Designing an antibody Fv against a Cellvibrio cytochrome c5 family protein

Target sequence: MLKLSSAALLALVFASGVTVADDAAIDAKYQKSCKLCHDGGLMGAPKTGDVAAWAPRLEKGNEVLLKHIKEGFNAMPPKGTCADCTDEEFLKLVEKMSK

Starting Fv: VH: QVQLQQSGAELAKPGASVNLSCKASGYTFEDSLMHWVKQRPGQGLEWIGYIMPENGYASYNQQFKDKATLTADKSSSTAYMQLSRLTYEDSSVYYCARHSIDSEDNDSLIDVWGTGTTVTVSS VL: DVLMTQIPLSLPVSLGDQASISCRSSQNLVQEDGITVLEWYLQKPGQSPKLLIYKASVRFSGVPDRFSGSGSGTDFTLKISRVEAEDLGVYYCFQLFHLPLTFGSGTKLEIK

Structure prediction before any mutation:
Amino acid sequence: MLKLSSAALLALVFASGVTVADDAAIDAKYQKSCKLCHDGGLMGAPKTGDVAAWAPRLEKGNEVLLKHIKEGFNAMPPKGTCADCTDEEFLKLVEKMSK
Amino acid sequence: QVQLQQSGAELAKPGASVNLSCKASGYTFEDSLMHWVKQRPGQGLEWIGYIMPENGYASYNQQFKDKATLTADKSSSTAYMQLSRLTYEDSSVYYCARHSIDSEDNDSLIDVWGTGTTVTVSS
Amino acid sequence: DVLMTQIPLSLPVSLGDQASISCRSSQNLVQEDGITVLEWYLQKPGQSPKLLIYKASVRFSGVPDRFSGSGSGTDFTLKISRVEAEDLGVYYCFQLFHLPLTFGSGTKLEIK
Repeated sequence: MLKLSSAALLALVFASGVTVADDAAIDAKYQKSCKLCHDGGLMGAPKTGDVAAWAPRLEKGNEVLLKHIKEGFNAMPPKGTCADCTDEEFLKLVEKMSK
Repeated sequence: QVQLQQSGAELAKPGASVNLSCKASGYTFEDSLMHWVKQRPGQGLEWIGYIMPENGYASYNQQFKDKATLTADKSSSTAYMQLSRLTYEDSSVYYCARHSIDSEDNDSLIDVWGTGTTVTVSS
Repeated sequence: DVLMTQIPLSLPVSLGDQASISCRSSQNLVQEDGITVLEWYLQKPGQSPKLLIYKASVRFSGVPDRFSGSGSGTDFTLKISRVEAEDLGVYYCFQLFHLPLTFGSGTKLEIK
């Protein structure tokens, strides 16, 4: 009886906590690694929020995007200086910058 | 008023190292890139690299990768360049320059340069 | 590396003349969103460089309107409509799109 109630509470907390933590973690990684170049478009970086600038890059597909991010591209450093970002996190960062 | 105050002239012998400083004031140091540029006497400008003060990442021109080391100290708002294994070809004026965002159009530009530090390598 | 070629290397003028300085890039400097990543600087004798123009054509704050920049792709021009004595010095173009970042060789503006 008590274990079923605790499991239900844990499931609800995990679902809510995971979603909120992921958004906050992505925002923190943007601030540390991406913002300096992508807010103002330094050295040809596509600006955050500039849908037209991001469109041709998005058309190349996630495989090309991830390759360029991880290896560096033009003036963009390898991994955008985010050594601990996963592929999923890179794609979430691109989604954040491209809207 | 944004200012980049560079350290004083350096006289060094071949094989030595020097540390150059660039102290920023009038803005939030970690909100802008800092570039370093070399100018030999009577010659043009050469890009050395940049430092991201927020996280300490540095990017280098390959020609300077084994010559220059860029660092930044957020607590003192100061960018540093160490030049190592000095030769006579390292005798130059070295500039720091801020890469920031224009407040009116939100586009990037290199808007402020330091006054330069003269390094003289002589036996 | 992107080669930035400036012509002429030396430009003697009289006060009041129009001056025109060419900068050619070995690679395209226009990013996919149409912004050109090229700047122009003036270095007066004994001074550090000062920004004149960014995005190839936008005057930096406080730069007189006699300075204008134009061009796209690989060919760029800086014009001074009426040269004044304070315009003396060396002019550089600078591309900020391809690593390593590279300057033009400079154009020395000399007043007769």

HC and LC denote the heavy and light chains, each numbered sequentially. All structures were computed, and changes in binding reflect how a prediction model rated each mutant's interface, not measurements.

The site centered on the target loop from G40 to G44, including the hydrophobic L42 and M43. Around it lay helical K32 and L36, a loop running through N74, A75, P77 and T81, and the basic K47, R57 and K60. Each mutant was built on and compared with the incumbent, the best design so far, initially the starting Fv.

The first mutant, HC H99E+I101V, changed a histidine resting on target L42 and an isoleucine against target D39 and G40. The predicted effect was negative. E99 hydrogen-bonded to the target M43 backbone, but V101 lost D39, and HC S108 lost its backbone bond with target G40. These shifts offered no clear explanation.

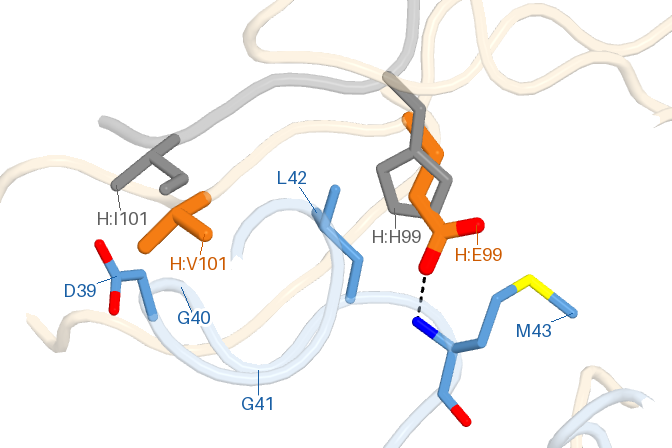
HC H99E+I101V near target D39 to M43, with old side chains gray, new ones orange and target residues blue. The close-ups each come from a single predicted structure, whose polar contacts are dashed; the text counts only contacts that most of the models share.

HC Y50P+Y57L came with LC L96F+L99Y. The tyrosines had covered target M43, P77 and T81, while L96 grazed target M43 and G44, and L99 met A75. The predicted effect was strongly negative, and the model could not place the Fv reliably. Lost aromatic packing or a proline-distorted strand may have contributed.

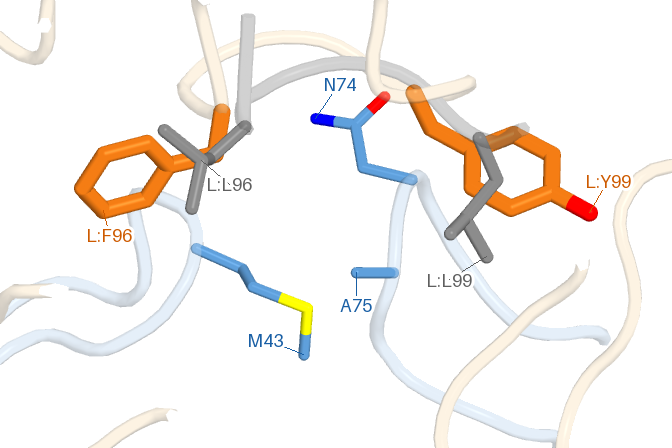
LC L96F+L99Y with target M43, N74 and A75.

In HC S32Y+S108T with LC L101F, S32 had brushed target L36, S108 had hydrogen-bonded to the target G40 and G41 backbones, and L101 had contacted target M43. This gave a negative predicted effect. Y32 gained nothing and F101 reached target A75, while T108 lost the hydrogen bonds. Its extra methyl may have fitted poorly against the glycine loop.

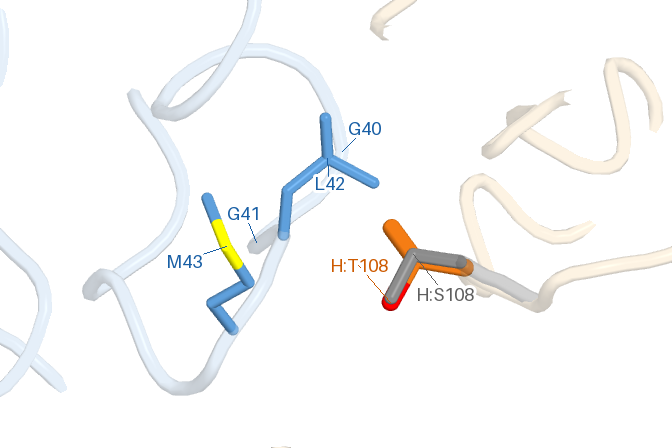
HC S108T beside target G40 to M43.

Next came HC I101V+N106G+D111G with LC F97L. I101 had touched target D39 and G40, the N106 backbone had bonded to target K47, D111 had no stable contact, and F97 had lain on target G44. The predicted effect was positive, making this the incumbent. G106 kept its bond, which needed no side chain, and L97 touched the target only lightly. LC Q31 gained a hydrogen bond to target G44, and LC D33 a salt bridge with target R57. The light chain may have seated better, though no single substitution could be credited.

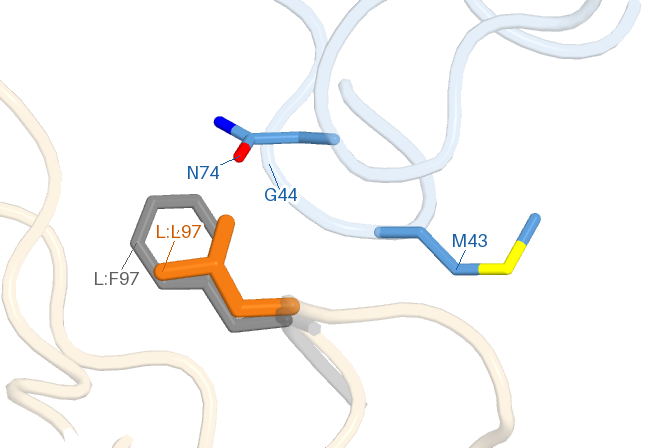
LC F97L near target M43, G44 and N74.

HC S100G with LC L99M replaced a serine skimming target L42 and a leucine on target A75. Here the predicted effect was positive, and both were kept. M99 still met A75 and G100 made no stable contact, but HC D105 now bonded to target K47 and HC S108 regained its backbone bond with target G40. Glycine may have let CDR-H3 settle more comfortably.

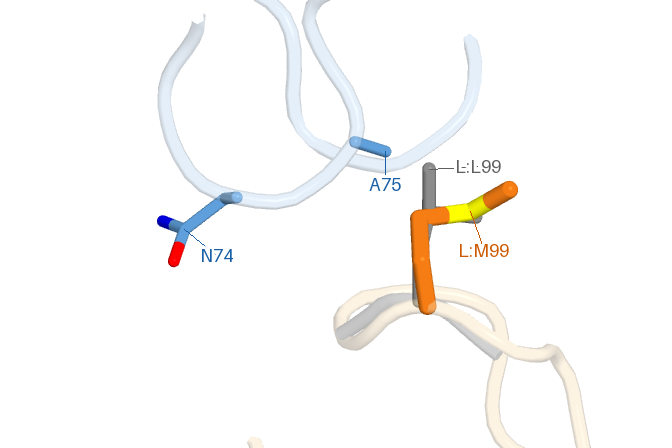
LC L99M beside target N74 and A75.

HC Y50F+N55S+Y57T was combined with LC L101I. Y50 and L101 had packed against target M43, N55 had hydrogen-bonded to target K32 and T81, and Y57 had covered target P77 and T81. A negative predicted effect followed. The M43 contacts survived, but S55 lost the hydrogen bonds and T57 lost P77, suggesting that the shorter side chains fell short of this edge.

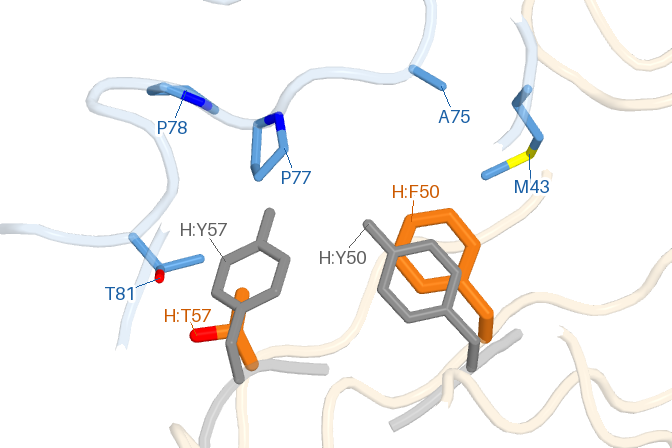
HC Y50F+Y57T near target M43, P77 and T81.

HC Y50K+V101T with LC L97K altered the tyrosine on target M43, a valine grazing target G40, and a leucine that now lay against target N74 and bonded to A75 through its backbone. The predicted effect was sharply negative, although these contacts all persisted. Putting lysine's charge beside a hydrophobic methionine was a plausible cost.

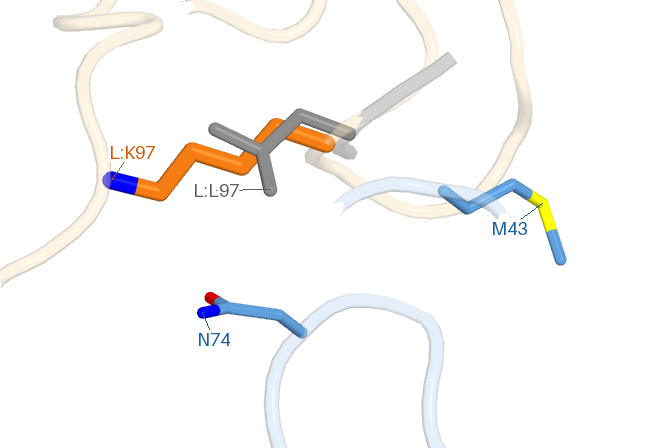
LC L97K near target M43 and N74.

HC L33D+Y50K changed the leucine on target L36 and L42 along with the tyrosine on M43. Its predicted effect was heavily negative, with no dependable binding pose. Charged groups probably could not repay the cost of shedding water against this nonpolar patch.

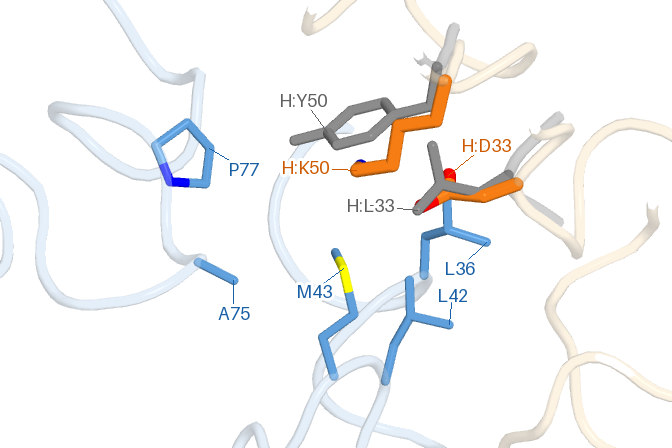
HC L33D+Y50K with target L36, L42 and M43.

HC Y50R+M52N replaced that tyrosine and a methionine spanning target L36 and T81. The result was a large negative predicted effect. R50 kept M43 and hydrogen-bonded to the target A75 backbone, while N52 lost T81. The new bond apparently did not offset the loss of hydrophobic cover.

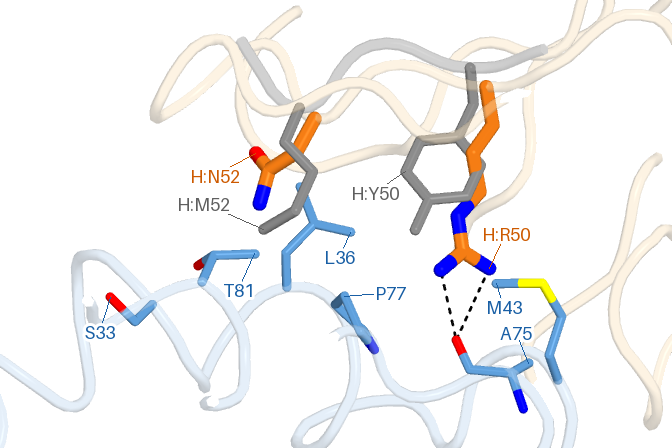
HC Y50R+M52N near target L36, M43, A75 and T81.

LC Q31T+V58K changed a glutamine hydrogen-bonded to target G44 and a valine with no stable target contact. The predicted effect proved positive, and the pair entered the incumbent. T31 touched G44 without the hydrogen bond and K58 stayed clear of the target, so the contacts did not account for the gain.

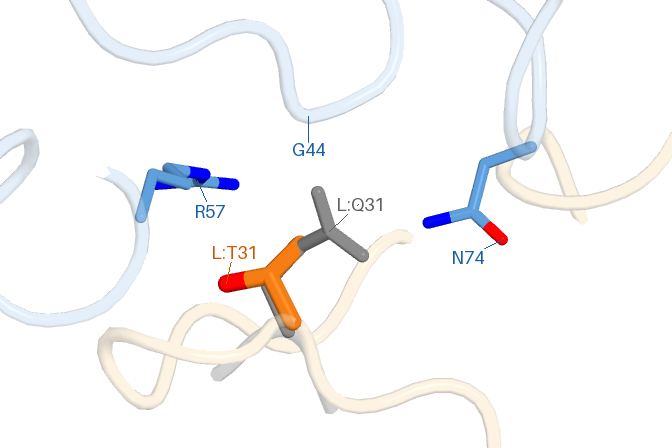
LC Q31T near target G44, R57 and N74.

In HC L33W+G106D with LC H98T, the old residues had packed on target L36 and L42, bonded to target K47, and grazed target N74, respectively. The predicted effect was very negative. D106 and T98 preserved their contacts, and W33 additionally reached target C37 and M43, but HC N55 lost target K32. The bulky indole may have pushed that helix away.

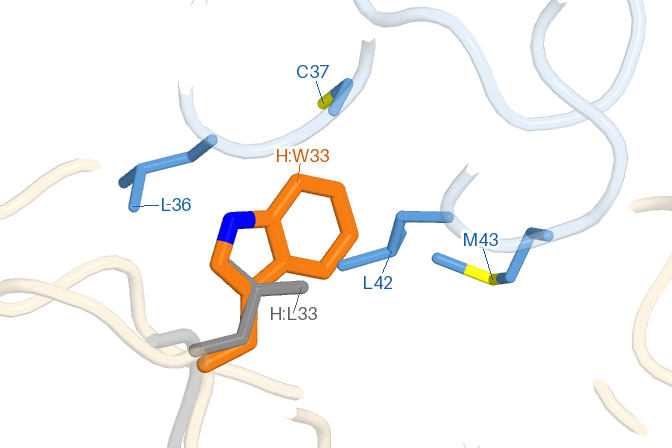
HC L33W against target L36, C37, L42 and M43.

HC H99E+S103E changed the histidine, by now against target L42 and M43, and a serine without stable contact. The predicted effect was neutral, so the incumbent stayed. E99 again bonded to the M43 backbone, while other CDR-H3 backbone bonds to target K47 and G40 disappeared. Gains and losses may have cancelled.

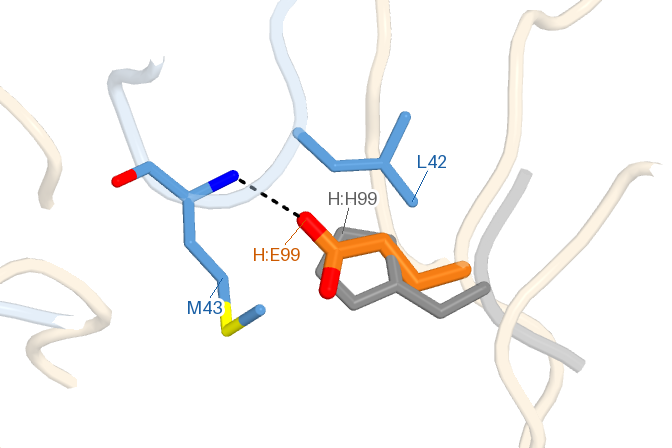
HC H99E beside target L42 and M43.

HC S32A+E54V with LC T31N changed residues that had brushed target L36, packed against target K32, and touched target G44. With a positive predicted effect, this became the incumbent. A32 and V54 kept their contacts, N31 restored a hydrogen bond to the G44 backbone, and LC E32 traded target P56 for packing on R57 and F73. Valine may have suited the aliphatic stem of K32, and asparagine the exposed glycine backbone, but neither was tested alone.

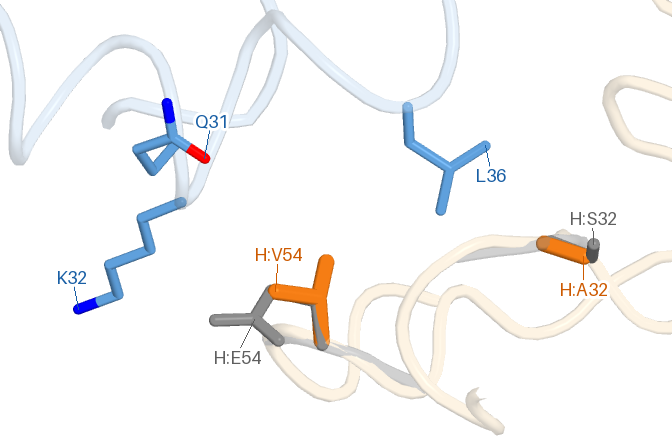
HC S32A+E54V near target Q31, K32 and L36.

HC L33S+N55H+Y57T came with LC D33S. L33 had covered target L36 and L42, N55 had bonded to target K32 and T81, Y57 had met target P77 and T81, and D33 had formed a salt bridge with target R57. The predicted effect was steeply negative. HC S33 hardly reached the leucines, H55 lost K32, and T57 lost P77. LC S33 hydrogen-bonded to target A53 and R57, which probably could not replace the lost packing and charge pairing.

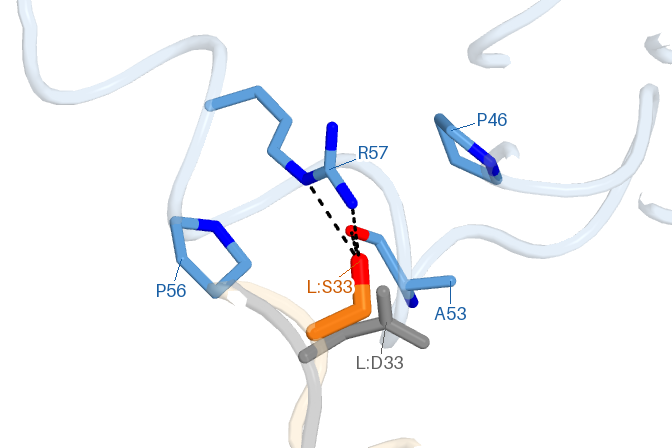
LC D33S near target A53, P56 and R57.

HC H99D with LC M99I changed the residues on target L42 and M43 and on target A75. The predicted effect was negligible, and neither was kept. D99 retained only L42 while I99 still met A75, suggesting some tolerance at both positions.

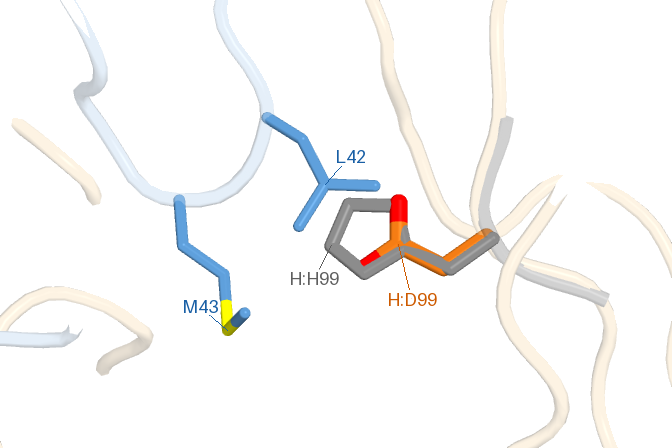
HC H99D beside target L42 and M43.

The best design carried HC S32A+E54V+S100G+I101V+N106G+D111G and LC Q31N+V58K+F97L+L99M. Relative to the start, its predicted effect on binding was strongly positive, and its interface was modelled with confidence.

Best design: VH: QVQLQQSGAELAKPGASVNLSCKASGYTFEDALMHWVKQRPGQGLEWIGYIMPVNGYASYNQQFKDKATLTADKSSSTAYMQLSRLTYEDSSVYYCARHGVDSEDGDSLIGVWGTGTTVTVSS VL: DVLMTQIPLSLPVSLGDQASISCRSSQNLVNEDGITVLEWYLQKPGQSPKLLIYKASKRFSGVPDRFSGSGSGTDFTLKISRVEAEDLGVYYCFQLLHMPLTFGSGTKLEIK

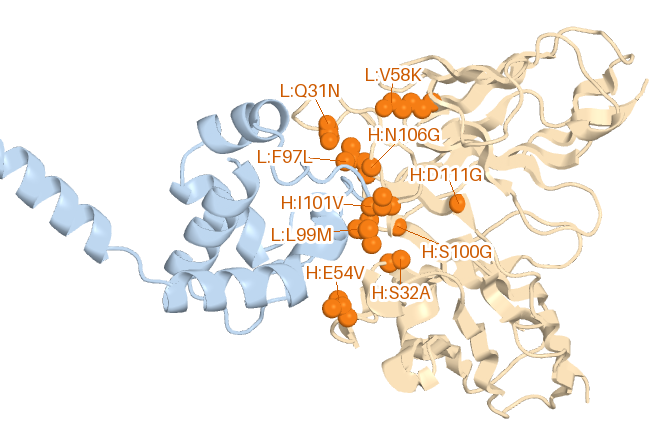
The whole final complex, with the target pale blue, the Fv pale orange and side chains differing from the start as orange spheres.

Overall, the predictions favored hydrophobic cover for target L36, L42 and M43, supplied by leucine at HC 33, tyrosine at HC 50, methionine at HC 52 and leucine at LC 101. Around this core they favored HC N55 bonding to target K32 and T81, aromatic HC Y57 on target P77, and small polar HC S108 and LC N31 along the target's glycine backbones. Acidic HC D107, LC E32 and LC D33 complemented target K47, R57 and K60.

The changes to avoid, judging from mutants that always combined substitutions, were charge or proline at HC 50, a charged, tiny or oversized residue at HC 33, and shorter side chains at HC 55 and 57. Predicted gains came from adjusting the rim and CDR-H3 while leaving the hydrophobic core intact.